Scientist: The target is S-adenosylmethionine decarboxylase proenzyme from an Armatimonadota bacterium: MPTQSTTPINGKGVGRQLIMECWECNDKIYSREAIEEALREAVRRANATLLATYVHEFEPYGVSAVAVNAESHIFIHTWPEMGYIAFDAFTCGDHAIPEEAARVIKEVFQPRRVKTYELLRGHWP

The starting design is a 72-residue minibinder: DEKIRRLEELVERPNPNFDEIWDYAMKVAYEYVEKAKESERNGEKFLLLFLIMRAASLGDKEGALKYVRMMN

This is the structural model for those sequences.
């Protein structure tokens, strides 16, 4: 990070990060296919333009999946043996609706306990 | 890779700046999109960058260190 740039500078916009933790998810959490489908639907519902998607299985830890465009991403990582899903969405601009992506995750995996955080990200103000 | 090495240096600091880690990891991840398709290992590294970003979001230095070291 440039030294002069560490001085507060007005940025162009505000990025929003929506972090959600889901516990006691249903058995679909074991399915890579269900996770991939949920990610695709989450992208559509969030009104995000998909640049690339990638899914990877981390033995023995679970499945990671991410959809990314030029300035946004939706990320899921699962711990099936714990019934737990980590969700992160970062968006810039007015058109994306990360809350809709989070709603898709809740609809598909039906967690009994959920915790959500919002963060302002990147450059400000 | 020079970018991954820089990310590791940011995470290894005694008092890491988690916003700086998140910002840099995101930049690297978006530049890595095409490289992620080249191999299973590169795909793994790509997903590790998002795990690093999550750890940084939660102020979790131990998690961030774990994930960045898995990239090596």
């Amino acid at each position: 990070m440039p030294t002069q740039s560490t001085t507060p500078i007005n940025g162009k916009g505000v990025g929003r990060q929506l972090i959600m933790e889901c516990w006691e998810c249903n058995d679909k959490i074991y399915s890579r296919e269900a996770i991939e489908e949920a990610l695709r639907e989450a992208v559509r519902r969030a009104n995000a333009t998909l640049l690339a998607t990638y899914v990877h299985e981390f033995e023995p830890y679970g499945v990671s999946a991410v959809a990314v465009n030029a300035e946004s991403h939706i990320f899921i990582h699962t711990w099936p043996e714990m019934g737990y899903i980590a969700f992160d969405a970062f968006t810039c601009g007015d058109h994306a609706i990360p809350e809709e992506a989070a709603r898709v995750i809740k609809e598909v995996f039906q967690p009994r306990r959920v915790k959500t955080y919002e963060l302002l990200r990147g450059h400000w103000p | 890779d020079e970018k991954i090495r820089r990310l590791e240096e940011l995470v290894e600091r005694p008092n890491p700046n988690f916003d700086e880690i998140w910002d840099y990891a995101m930049k690297v991840a978006y530049e890595y999109v095409e490289k992620a398709k080249e191999s299973e290992r590169n795909g793994e590294k790509f997903l590790l960058l998002f795990l690093i970003m999550r750890a940084a979001s939660l102020g979790d230095k131990e998690g961030a260190l774990k994930y960045v070291r898995m990239m090596n």

Where does it sit?

Colleague: Its second and third helices lie across the target's strands, whose surface includes the aromatic Tyr54, Phe58 and Phe75, with Arg121 toward one side. All structures and binding effects here are inferred by computation rather than observed.

Scientist: Is binding preserved in the variant with binder substitutions E20D, Y30H and L47R?

Colleague: No, it's predicted to be greatly reduced. Binder Leu47 nestles among target Tyr54, His56, Phe58, Ser64, Val66 and Phe75, whereas arginine keeps only Phe58 and Ser64, plausibly because charge suits this patch poorly. Binder His30 also loses the tyrosine's hydrogen bonds, so blame is shared or uncertain.

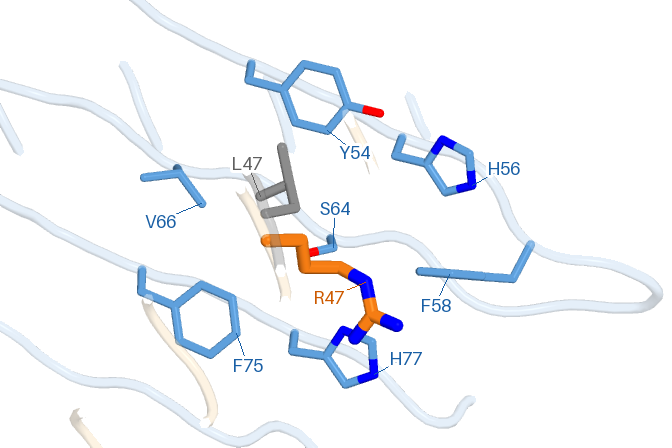
L47R near target Tyr54, Phe58 and Phe75, with the old side chain gray, the new one orange and target residues blue. Only one of the repeated predictions is pictured each time, with dashes for its possible hydrogen bonds; the description keeps to bonds found in a majority of the models.

Scientist: Are R6K, A36F and F50Y together harmful or helpful?

Colleague: Harmful, by prediction. Binder Tyr50 keeps target Val66, His73 and Phe75, and binder Phe36 gains contact, but binder Tyr30 leaves the target's Ala70 loop. The added hydroxyl may sit poorly in largely nonpolar surroundings.

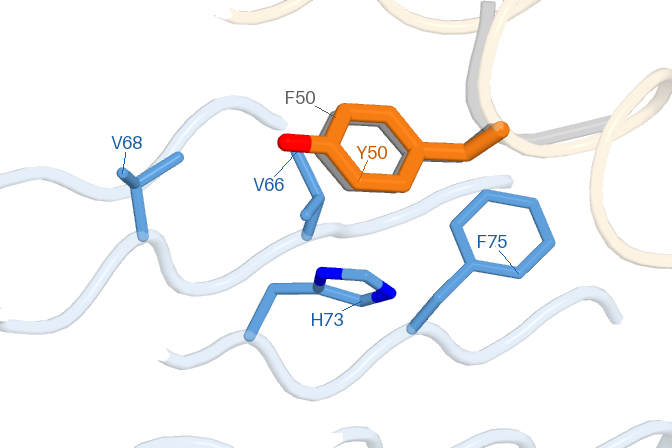
F50Y beside target Val66, His73 and Phe75.

Scientist: What is the expected affinity change for E20Y with W22Q?

Colleague: A predicted decrease. Binder Trp22 rests against target Gln17, Phe90 and Arg121. Glutamine hydrogen-bonds to Gln17 but loses Phe90, suggesting the broad ring matters. Binder position 20 has no lasting contact either way.

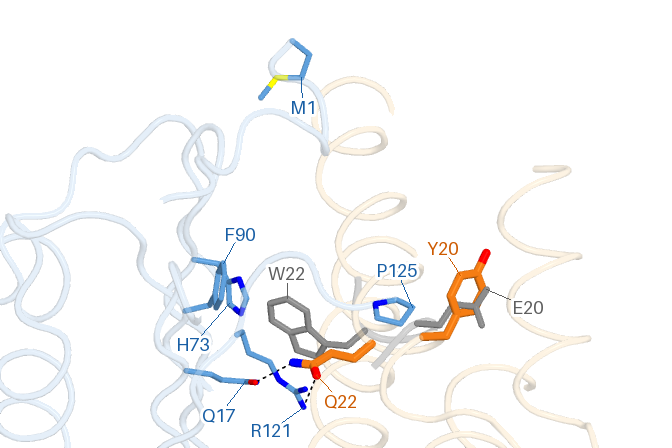
W22Q and E20Y, with target Gln17, Phe90 and Arg121.

Scientist: Does binding survive F46D with M53Q?

Colleague: It's predicted to fall sharply, and no reliable placement emerges. Binder Phe46 covers target Tyr54 and Val66, where a carboxylate would probably be unwelcome. Binder Met53 only grazes target His73.

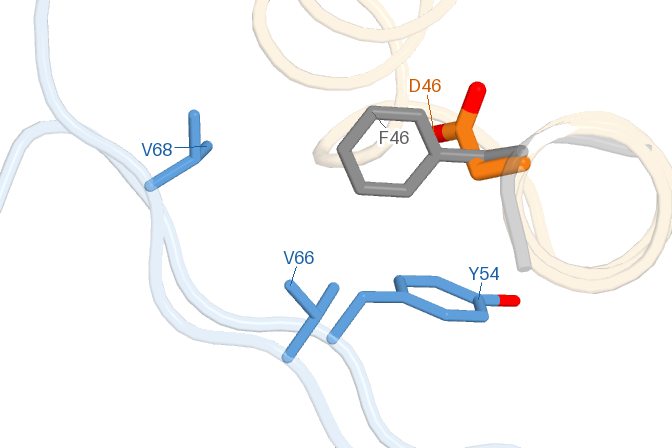
F46D laid onto the earlier pose, near target Tyr54, Val66 and Val68.

Scientist: Do E40Q, F50T and R54V help or harm the complex?

Colleague: The modelled harm is large. Binder Thr50 gains a hydrogen bond to target His77, but binder Val54 cannot make arginine's bonds to target Tyr84 and the Phe87 backbone. Shortening both side chains probably leaves the strands poorly covered.

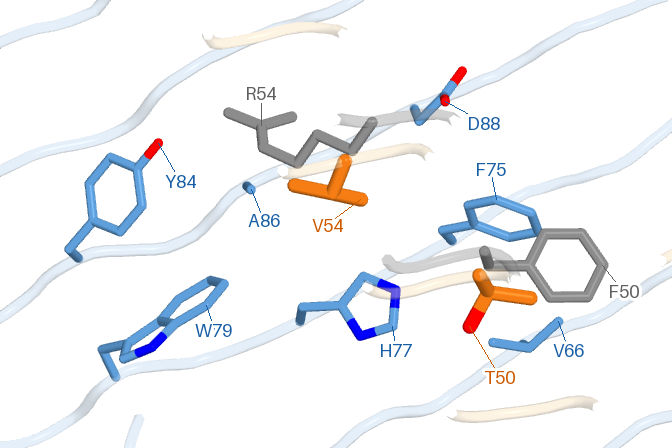
R54V and F50T, with target Phe75, His77 and Tyr84.

Scientist: How should affinity change with G43K, F46L and L47T?

Colleague: An increase is predicted, so this becomes the parent sequence, the best so far. Binder Lys43 lies against target Tyr54 and hydrogen-bonds to the Val55 backbone, despite the like charge of target Arg32 nearby. That may offset the shrinking contacts of binder Leu46 and Thr47, which keep only target Tyr54 and Ser64, respectively.

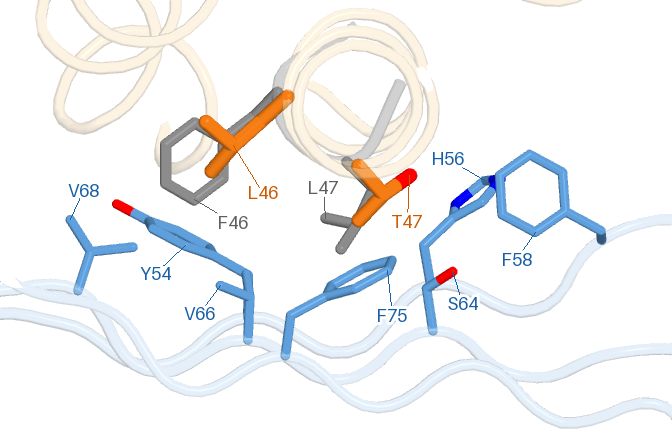
L47T and F46L, with target Tyr54, Ser64 and Val66.

Scientist: Is binding preserved with W22Y and S57Q?

Colleague: No, a large reduction is computed. Binder Tyr22, like glutamine there, loses target Phe90. Binder Gln57 touches target Ile19 but gives up serine's hydrogen bonds to Gln17 and Arg121, perhaps being too long for them.

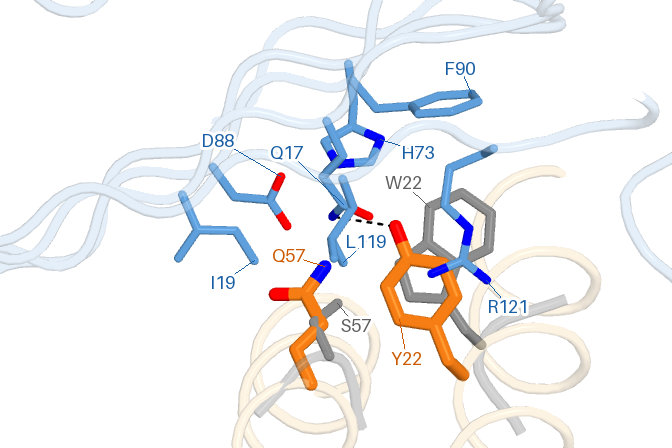
W22Y and S57Q, with target Gln17, Phe90 and Arg121.

Scientist: Is E34L harmful or helpful?

Colleague: Very harmful in the prediction, and the binder sits differently. Neither side chain has a lasting target contact, so the contacts don't explain it.

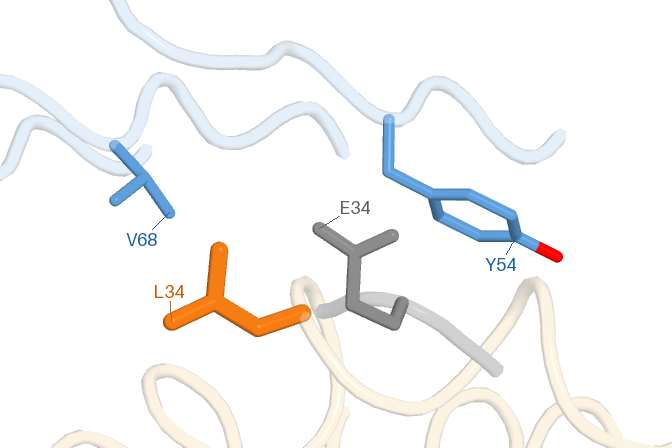
E34L, with target Tyr54 and Val68.

Scientist: What affinity change is expected from M26R with E44R?

Colleague: A predicted increase, and both enter the parent sequence. Binder Arg26 trades methionine's contact with target Phe90 for a light brush there and along the Ala70 loop. Binder Arg44 keeps target His56 and Phe58, rings that can suit arginine's flat tip. Binder Leu58 also gains target Ile19 and Tyr117. Neither substitution can take sole credit.

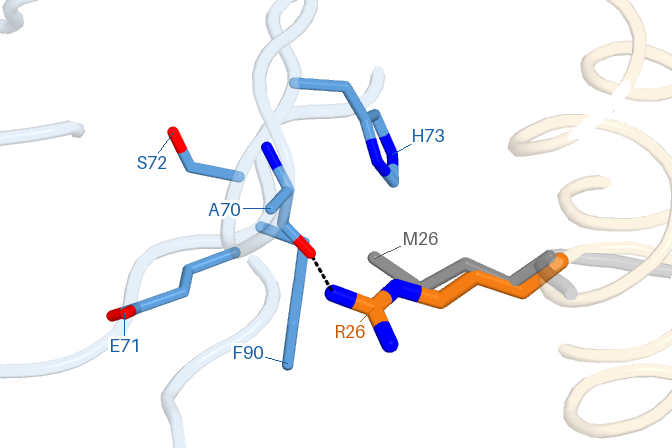
M26R near target Ala70, Glu71 and Phe90.

Scientist: Does binding hold up with R26N and A36W?

Colleague: No, it's predicted to drop steeply. Binder Asn26 only skims target His73, and binder Trp36 makes less contact with target Tyr54 than alanine does. Binder Glu40 also loses target His56, so the bulky ring may be prying the surfaces apart.

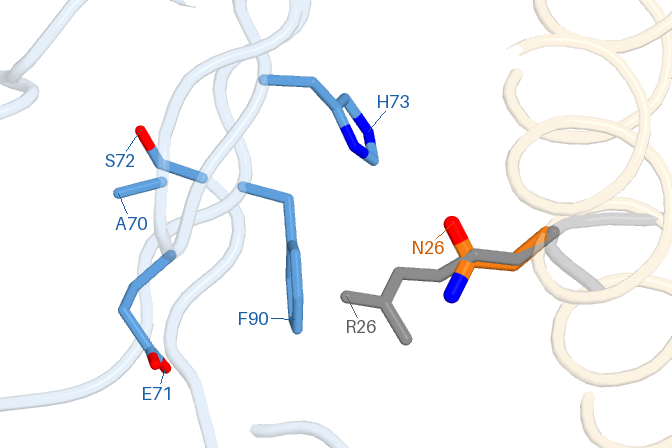
R26N near target Ala70, His73 and Phe90.

Scientist: Are Y30N, E40M and T47L helpful or harmful together?

Colleague: Strongly harmful, as modelled, with no dependable binding arrangement. Leucine fits position 47 in the starting design, so suspicion falls more on losing binder Tyr30's contact with target Ala70 and binder Glu40's hydrogen bond to target His56.

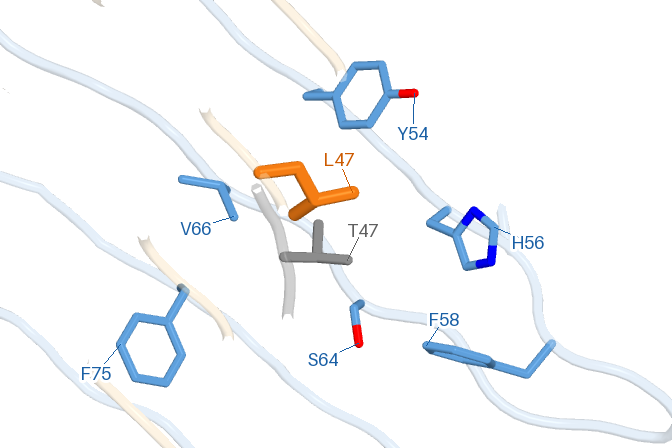
T47L, with target Tyr54, Phe58 and Val66.

Scientist: What is the expected affinity change for R44E alone?

Colleague: A large predicted decrease. Binder Arg44 leans on target His56 and Phe58, while glutamate here holds neither. Glutamate does reach both in the starting design, so the effect seems to depend on its surroundings.

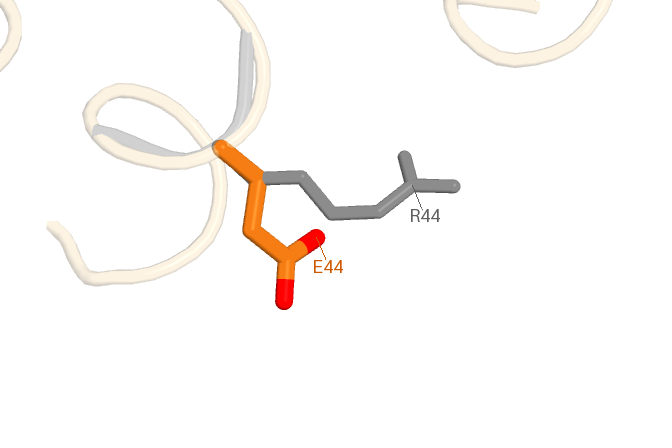
R44E, with the old binder laid onto the new pose and no target residue close enough to draw.

Scientist: Is binding retained with E40A, T47D and L51I?

Colleague: No, it's computed to be much weaker, with a different pose. Binder Asp47 hydrogen-bonds to target Tyr54 and His56, but binder Ala40 loses His56, and binder Ile51 abandons leucine's partners, target Phe75 and His77. The new polar bonds apparently don't compensate.

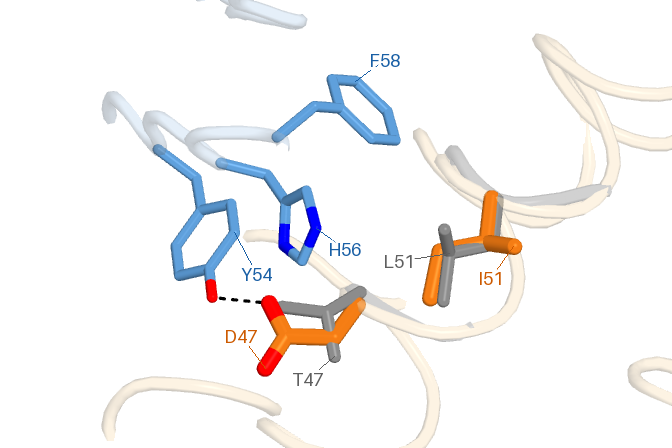
T47D and L51I near target Tyr54, His56 and Phe58, with the old binder laid onto the new pose.

Scientist: Is T47M harmful or helpful?

Colleague: Helpful, by prediction, and it joins the parent sequence. Binder Thr47 touches only target Ser64, whereas methionine also reaches Tyr54, Val55, His56, Phe58 and Val66. Its flexible, nonpolar chain probably fills space that threonine leaves empty.

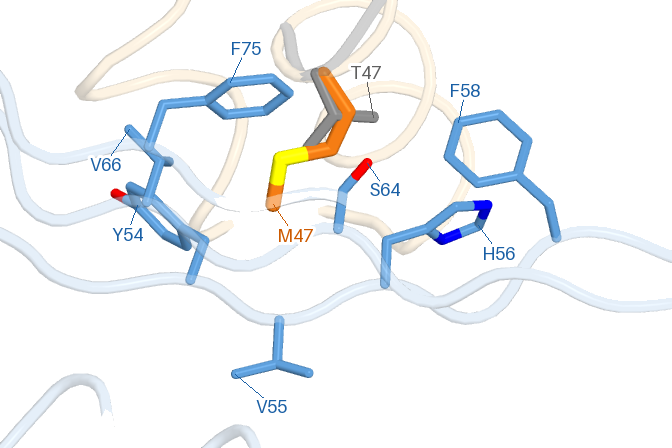
T47M among target Tyr54, His56, Phe58 and Val66.

Scientist: How should affinity respond to D19Y, D23L and L48G?

Colleague: With a large predicted decrease and a shifted pose. Binder Tyr19 forfeits aspartate's salt bridge to target Arg121, and binder Gly48 loses leucine's contact with target Phe58. Glycine may also loosen the helix.

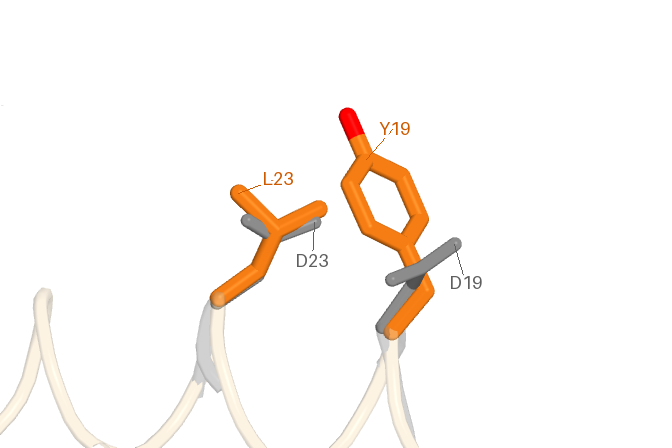
D19Y and D23L, with the old binder laid onto the new pose and no target residue close enough to draw.

Scientist: Is binding preserved with E31A, R44E and R54T?

Colleague: Yes, essentially preserved in the prediction, though the parent sequence stays. Binder Thr54 replaces arginine's hydrogen bond to target Tyr84 with one to Asp88. Binder Glu44 keeps target His56 and Phe58 this time, so R44E isn't always costly. Binder position 31 makes no lasting contact.

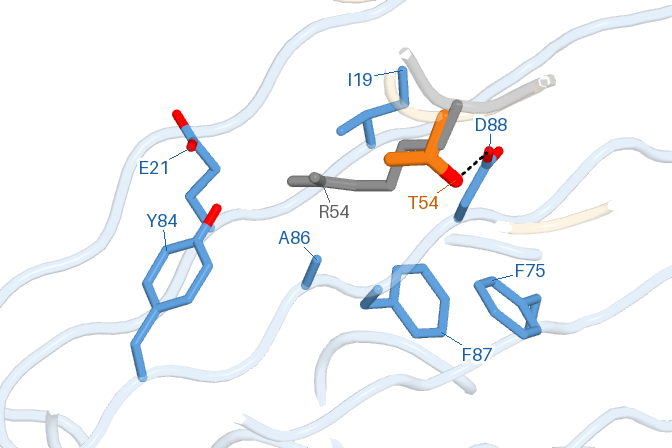
R54T near target Tyr84, Ala86 and Asp88.

Scientist: Do L46T and F50W harm or help?

Colleague: They're predicted to do substantial harm. Binder Thr46 loses target Tyr54. Binder Trp50 keeps phenylalanine's partners, but its bulk may displace the helices, since binder Val33 loses target Val68 and binder Leu58 loses target Tyr117.

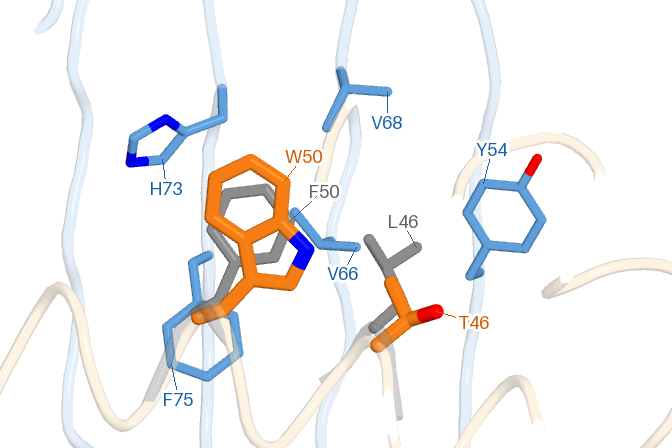
F50W and L46T, with target Tyr54, Val66 and Phe75.

Scientist: Which design comes out best overall?

Colleague: The one carrying M26R, G43K, E44R, F46L and L47M, predicted to bind far better than the start, with a confidently modelled interface: DEKIRRLEELVERPNPNFDEIWDYARKVAYEYVEKAKESERNKRKLMLLFLIMRAASLGDKEGALKYVRMMN

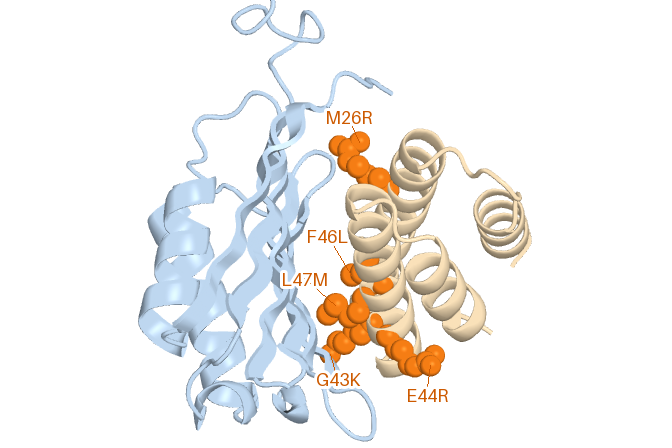
The whole final complex, with the target pale blue, the binder pale orange and side chains that differ from the start as orange spheres.

Scientist: So what does this target want from a binder?

Colleague: The predictions favor nonpolar coverage of the target's strands: binder Met47 between Tyr54 and Phe58, binder Phe50 and Leu51 over Phe75, and binder Leu46 and Leu48 on either flank. They also favor binder Trp22 against target Phe90, with binder Asp19 and Ser57 as polar partners for target Arg121.

Around that core, they favor binder Tyr30 at the target's Ala70 loop, binder Lys43 along target Tyr54, and binder Glu40 and Arg44 at target His56. Binder position 54 appears to suit a hydrogen-bonding side chain, either arginine or threonine.

They disfavor charge at binder positions 46 and 47, larger rings at 36 and 50, and leucine at 34. Most of these preferences come from combined substitutions, so they are less certain than the predicted gain from methionine over threonine at 47.